The site on this RelE/ParE family toxin from Turicimonas muris poses a mixed chemical problem. A binder meets a β-strand, with backbone groups available for hydrogen bonding, beside helices in which hydrophobic side chains lie among charged and polar ones. The binder here is a nanobody (VHH).

Target: MKYTVIVSEEALEDIQAVFHYISDKECLPATARRWVDSLETAVNALNYQPYRYPQYEIQIPGVSSLRKLVVGKYLVLYTVDDSKQLVSVFRVISSRRDIASLLDGELSESR

Starting nanobody: EVQLVESGGGLVEAGGSLRLSCVASGLTISNYNMAWFRQVPGQEREFVSHIFWLAGSTYYADSVKGRFTISRDNAKNAMYLQMNELKPDDTAVYYCAAKPRRVYNRPDPDAYEFWGQGTQVTVSS

Structure prediction before any mutation:
């Protein structure tokens, strides 16, 4: 009935990078806190009906179909495995830029 | 080696309050998703409350919402459970637990790597 929700190490690093970007570089710590609260709430809620969000447009070789959940200016990209009742958060990326170019092995290098 | 040590349990009359503490060593609590569970003998451990690793967002079981408050103090490496308006049904051994920060919504006890020894809370009518 409900799914287990896990977040990859890469996605955890993405979340931290976004938090620090908003908090430190944009000097908006209250906004960064609200974003993380919204993200954690939304990711936690993926345990229920994880197919309710649309599929992500771009296919990544070697990765199952991704779905996208919007939190502020960012997309949470995740997969659903019905056989394991598992939702896996793959990455957290800006909705504005670098969506297609960020998805292969090069994604880990530009930040 | 990781240790989680609970304290603050005891006997209290219904309607009273207690504050539980969990002090961690061997891990940094802000890198873990931390939780309180409780257990009555002969029953499975029941989820009580959870605090997320990064910003400390909180989540509560319905049976304790509005009465219990989870918090943490990263400088002291400690987590707390303020329990108000206690009822006889809150009588249990309370455990603090830590799970990897990657596990977001799994209140299942099997997801938790580290557990404290427990502290007894007894609420008399």
């Amino acid at each position: 009935m409900k799914y287990t929700v896990i977040v990859s190490e890469e996605a955890l690093e993405d979340i931290q990078a976004v938090f620090h970007y908003i908090s430190d570089k944009e000097c908006l710590p209250a906004t960064a806190r609200r974003w993380v609260d919204s993200l954690e709430t939304a990711v936690n809620a993926l345990n229920y009906q994880p197919y309710r969000y649309p599929q992500y447009e771009i296919q990544i070789p070697g990765v199952s179909s991704l779905r996208k959940l919007v939190v502020g200016k960012y997309l949470v990209l995740y997969t659903v495995d019905d056989s394991k009742q598992l939702v896996s958060v793959f990455r957290v990326i800006s909705s504005r830029r670098d969506i297609a170019s960020l998805l292969d092995g090069e994604l880990s290098e530009s930040r | 080696e990781v240790q989680l040590v609970e304290s603050g349990g005891g006997l209290v009359e219904a309607g009273g309050s207690l504050r539980l503490s969990c002090v961690a060593s061997g891990l940094t609590i802000s890198n873990y998703n931390m939780a309180w569970f409780r257990q009555v003998p002969g029953q499975e451990r029941e989820f009580v409350s959870h605090i997320f690793w990064l910003a400390g967002s909180t989540y509560y079981a319905d049976s304790v919402k509005g009465r219990f408050t989870i918090s943490r103090d990263n400088a002291k490496n400690a987590m707390y459970l303020q329990m108000n308006e206690l009822k006889p049904d809150d009588t249990a051994v309370y455990y603090c637990a830590a799970k990897p920060r990657r596990v977001y919504n799994r209140p299942d006890p099997d997801a938790y790597e580290f557990w404290g020894q427990g502290t007894q809370v007894t609420v008399s009518s």

Numbering is sequential along each chain, with no antibody scheme applied. All structures and binding effects are computed, and however reasonable they look, none has been measured.

Initially, the nanobody's CDR2 lies against the target's helices, while CDR3 pairs with the strand at target V5 and V7. Every substitution is in the nanobody, and each variant is made from and compared with the baseline, the best design up to that point.

What the pair A55V and N105L does, in essence, is reduce predicted binding. In CDR2, A55 rests on target V36 and hydrogen-bonds through its backbone to R33. In CDR3, N105 hydrogen-bonds to the backbone of target Y3, V5 and N44, which a leucine side chain cannot do. The variant cannot be placed reliably, so neither substitution can be blamed individually.

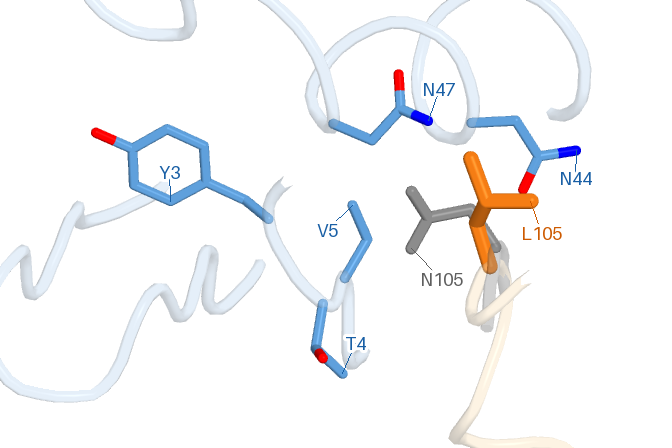
N105L with target Y3, T4, V5, N44 and N47, showing the old side chain in gray, the new one in orange and the target in blue. Only one of the repeated predictions is pictured each time, with dashes for its possible hydrogen bonds; the discussion ignores those that don't recur across predictions.

With Y104F and E113L, both in CDR3, predicted affinity appears higher than the baseline's. Phenylalanine retains the tyrosine's backbone pairing with target V5 and its contacts with V5, V7, E40 and V43, while position 113 has no persistent contact either way. Shedding a hydroxyl may suit these largely nonpolar surroundings, but the unchanged contacts cannot apportion the gain. Both substitutions are carried forward.

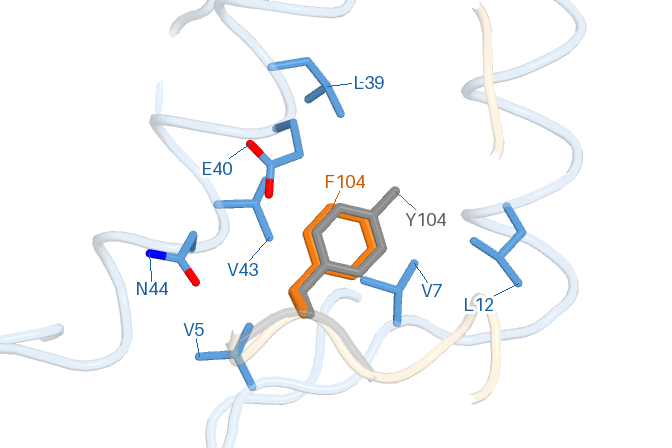
Y104F with target V5, V7, L12, L39, E40, V43 and N44.

Against the new baseline, T58I likely ties on predicted binding. This CDR2 threonine has no lasting contact with the target, and isoleucine only grazes D37, so the added hydrophobic surface probably has little to cover. T58 stays.

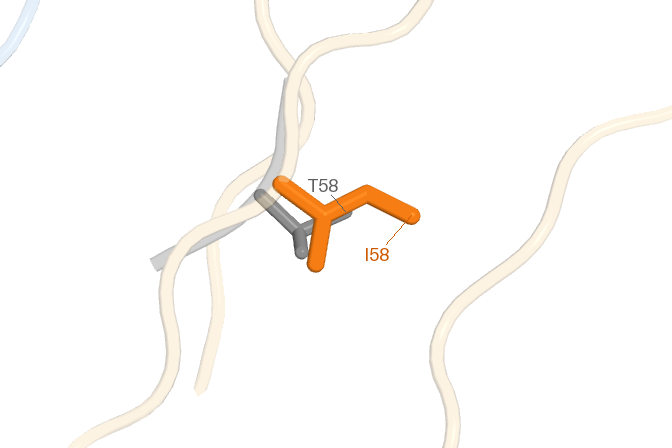
T58I, with no target residue near enough to draw.

What R101K and F104Y do together is lower predicted binding. In CDR3, lysine keeps the arginine's contact with target L12 but, although still positive, loses its salt bridge to E9. Tyrosine makes the same contacts as phenylalanine. Either substitution could be responsible, and neither is kept.

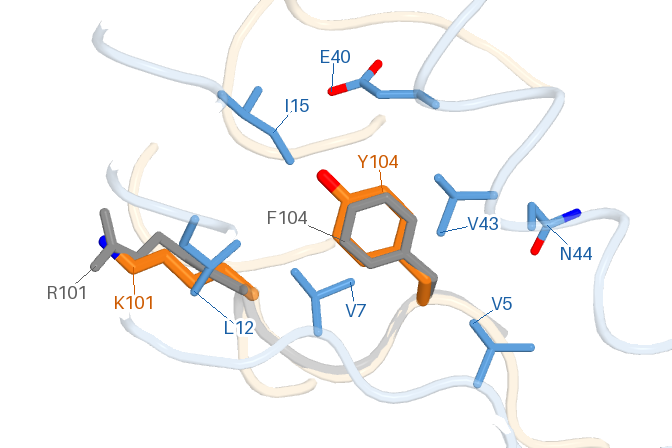
F104Y and R101K with target V5, V7, L12, I15, E40, V43 and N44.

The R101M variant's computed affinity seems about the same as the baseline's. Methionine still lies against target L12, while the salt bridge to E9 disappears, as does the contact of nanobody A55 with V36. A tie with an uncharged side chain suggests that the salt bridge contributes little net benefit. The baseline is unchanged.

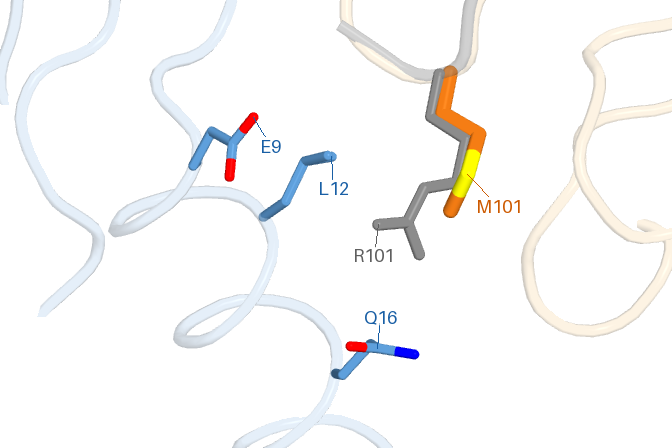
R101M with target E9, L12 and Q16.

Against the baseline, N105D likely loses heavily on predicted binding. The baseline asparagine hydrogen-bonds to the backbone of target Y3 and V5 and touches T4 and V5, whereas aspartate keeps only the T4 contact. It is similar in shape but lacks the amide NH2, so it presumably cannot satisfy backbone carbonyls. Target E40 also loses its salt bridge with nanobody R106 and gains a hydrogen bond from S57.

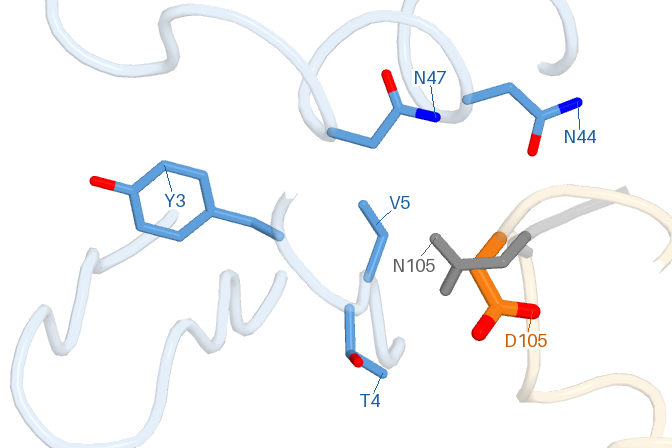
N105D with target Y3, T4, V5, N44 and N47.

What N105L does on its own is sharply reduce predicted binding. Leucine touches target T4 and N47 but forms no hydrogen bonds to the backbone, and nanobody W53 loses contact with Q16. Nonpolar bulk appears to be a poor exchange for the amide.

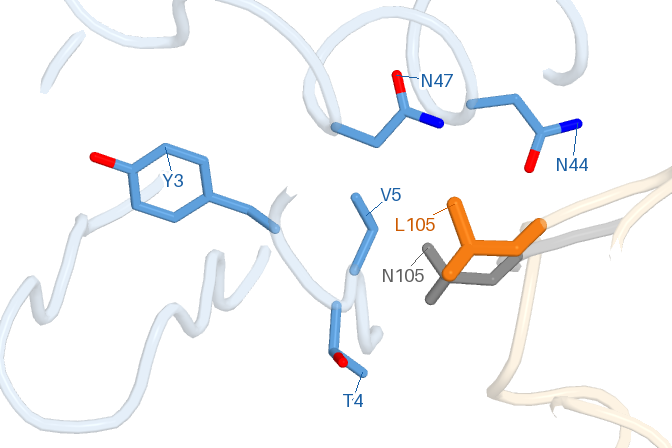
N105L with target Y3, T4, V5, N44 and N47.

The F104V variant's modelled affinity appears far lower than the baseline's. Backbone pairing with target V5 survives, but valine touches V5, V43 and N44 and no longer reaches V7 or E40. The salt bridge from nanobody R106 to E40 also goes. A short, branched side chain probably leaves much of the ring's space empty.

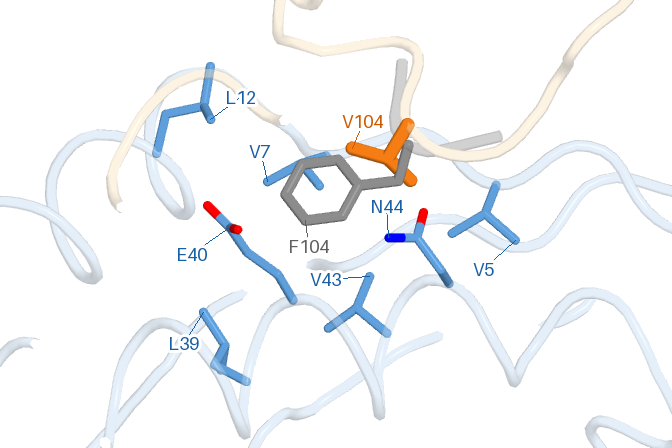
F104V with target V5, V7, L12, L39, E40, V43 and N44.

Against the baseline, L54F with F104I likely loses by a wide margin in predicted binding. In CDR2, phenylalanine meets the same target residues as L54, namely I15, Q16, F19 and V36. Isoleucine at 104 keeps the backbone pairing and contacts V5, V7 and V43, but trades E40 for N44. The loss echoes that with valine, although L54F may share responsibility.

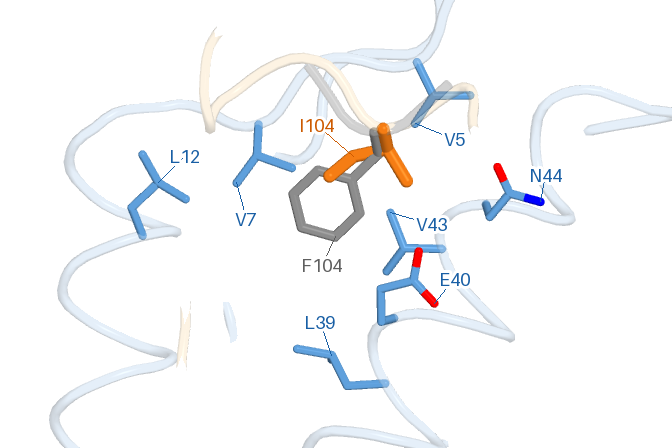
F104I with target V5, V7, L12, L39, E40, V43 and N44.

What S57Q does is cut predicted binding severely. This CDR2 serine hydrogen-bonds to target D37. The longer glutamine still touches D37 but bonds to the backbone of R33 instead, and both the A55 contact with V36 and the R106 salt bridge to E40 are lost. A short hydroxyl side chain seems better matched to the distance to the carboxylate.

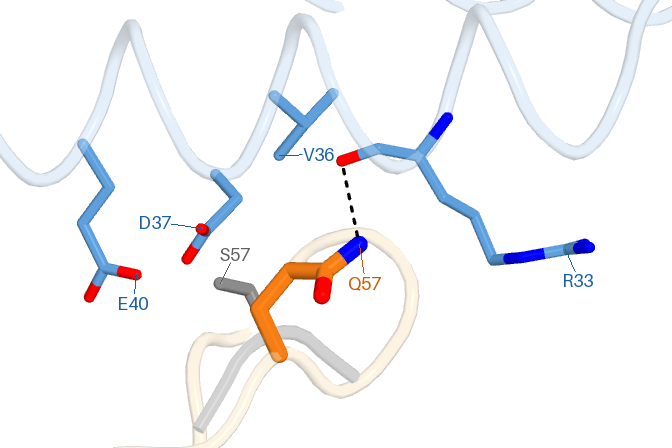
S57Q with target R33, V36, D37 and E40.

For F104Q, computed affinity seems far below the baseline's. No dependable binding arrangement emerges, so the new contacts are unknown. A flexible, polar amide is plausibly a poor replacement for a ring lying among target V5, V7 and V43.

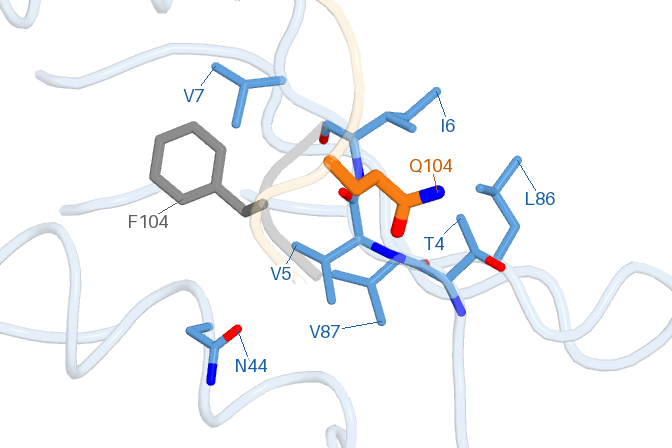
F104Q laid onto the earlier design's pose, with target T4, V5, I6, V7, N44, L86 and V87.

Against the baseline, R101Y likely loses badly on predicted binding. Like methionine, tyrosine keeps target L12 and gives up the E9 salt bridge, and A55 again leaves V36. This time nanobody L54 also loses I15 and Q16, which suggests that the rigid ring disturbs the seating of CDR2 on the helices.

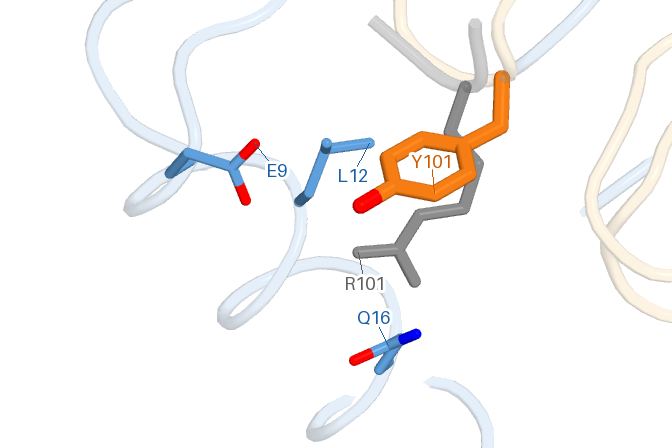
R101Y with target E9, L12 and Q16.

What S57N and F104Y do in combination is weaken predicted binding. Asparagine abandons target D37, bonding to the backbone of R33 and touching V36, while tyrosine preserves the contacts at 104. Nanobody W53 loses Q16 and A55 loses V36, though D108 now reaches K2. The shift at 57 resembles that with glutamine, but its cost cannot be separated from that of F104Y.

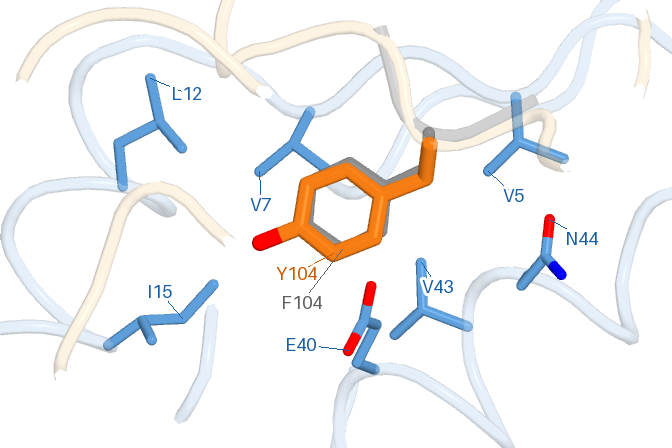
F104Y with target V5, V7, L12, I15, E40, V43 and N44.

The N105S variant's predicted affinity appears lower than the baseline's. Serine only brushes target T4, V5 and N44, and the hydrogen bonds to the Y3 and V5 backbone vanish, along with a backbone hydrogen bond from nanobody R106 to N44. Serine is probably too short to stand in for asparagine, though it costs less than aspartate or leucine.

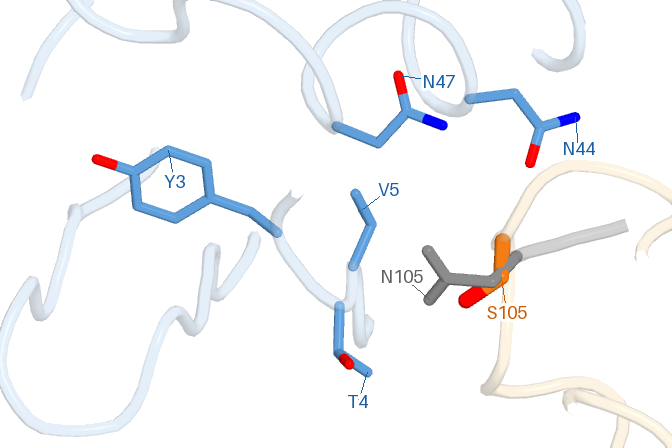
N105S with target Y3, T4, V5, N44 and N47.

Against the baseline, L54I with N105F likely loses a great deal of predicted binding. Isoleucine reshapes the side chain facing target I15, Q16, F19 and V36, and phenylalanine removes the amide that bonds to Y3 and V5. The complex cannot be modelled with confidence. Earlier results make N105F the stronger suspect, but L54I is not tested alone.

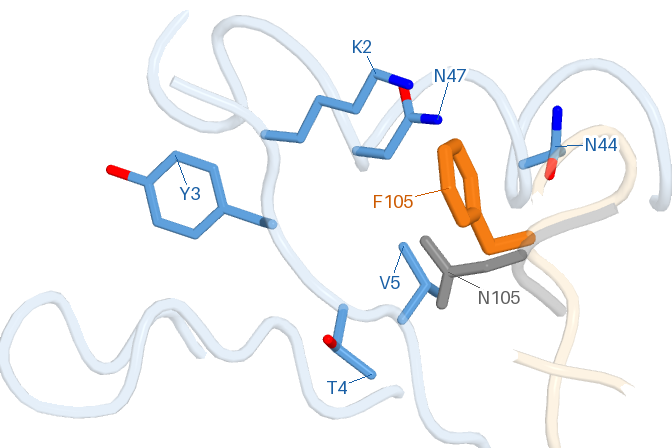
N105F with target K2, Y3, T4, V5, N44 and N47.

What R101L does is raise predicted binding. Leucine gives up the salt bridge to target E9 and only skims L12, so its own contacts do not explain the gain. However, nanobody R102 now touches E9 and adds a hydrogen bond to the V7 backbone, and A55 settles against R33. A compact aliphatic residue may let its neighbours fit better. R101L joins the baseline.

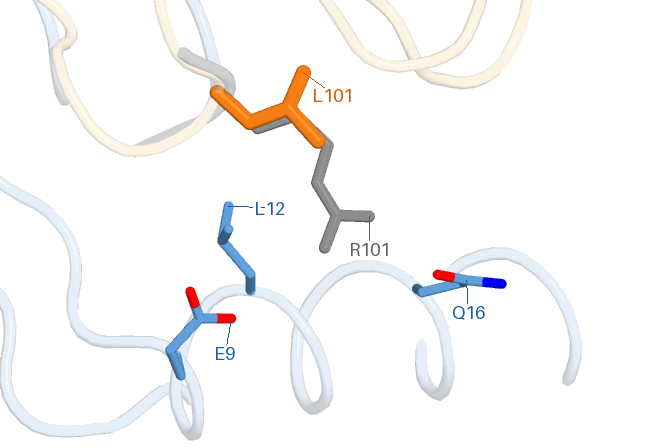
R101L with target E9, L12 and Q16.

With P107D, modelled affinity seems higher than that of the updated baseline. This CDR3 proline has no persistent contact, and aspartate makes only a glancing one with target N44. Nearby, nanobody F104 gains contact with L12, N105 rests against V5, and R106 hydrogen-bonds to T41. Removing proline's backbone constraint may let the loop settle, although a role for the new charge is not excluded. P107D is retained.

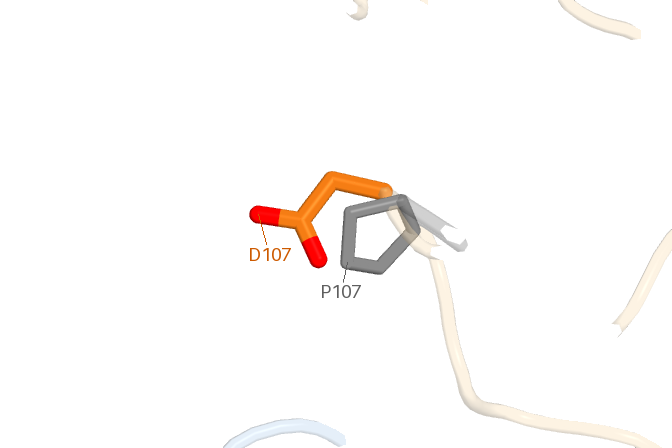
P107D, with no target residue close enough to be shown.

The best design overall carries R101L, Y104F, P107D and E113L. It is predicted to bind far better than the starting nanobody, and its interface is modelled with confidence.

Final nanobody: EVQLVESGGGLVEAGGSLRLSCVASGLTISNYNMAWFRQVPGQEREFVSHIFWLAGSTYYADSVKGRFTISRDNAKNAMYLQMNELKPDDTAVYYCAAKPLRVFNRDDPDAYLFWGQGTQVTVSS

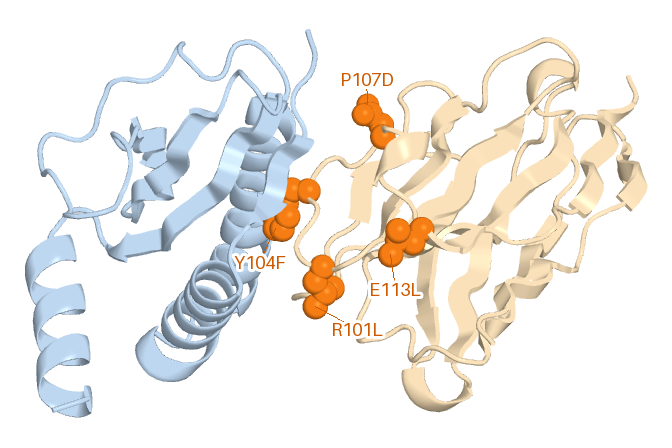
The whole final complex, with the target in pale blue, the nanobody in pale orange and the side chains that differ from the start as orange spheres.

The predictions favor a binder that pairs its backbone with the target's strand, here through R102 to V7 and F104 to V5. Position 104 calls for an aromatic ring against target V5, V7, L12, E40 and V43. Phenylalanine features in the best designs, though it is never compared with tyrosine in isolation. Position 105 calls for asparagine, whose amide reaches the backbone of target Y3 and V5.

On the helices, the favored design places hydrophobic W53 against target L12, and L54 and A55 against F19 and V36. Small, polar S57 bonds to D37, while nanobody H50 and R106 engage E40. Leucine at 101 and aspartate at 107 appear to help indirectly, and a salt bridge from 101 to target E9 is dispensable. The predictions argue against valine or glutamine at 104, acidic, hydrophobic or shorter replacements at 105, glutamine at 57 and tyrosine at 101.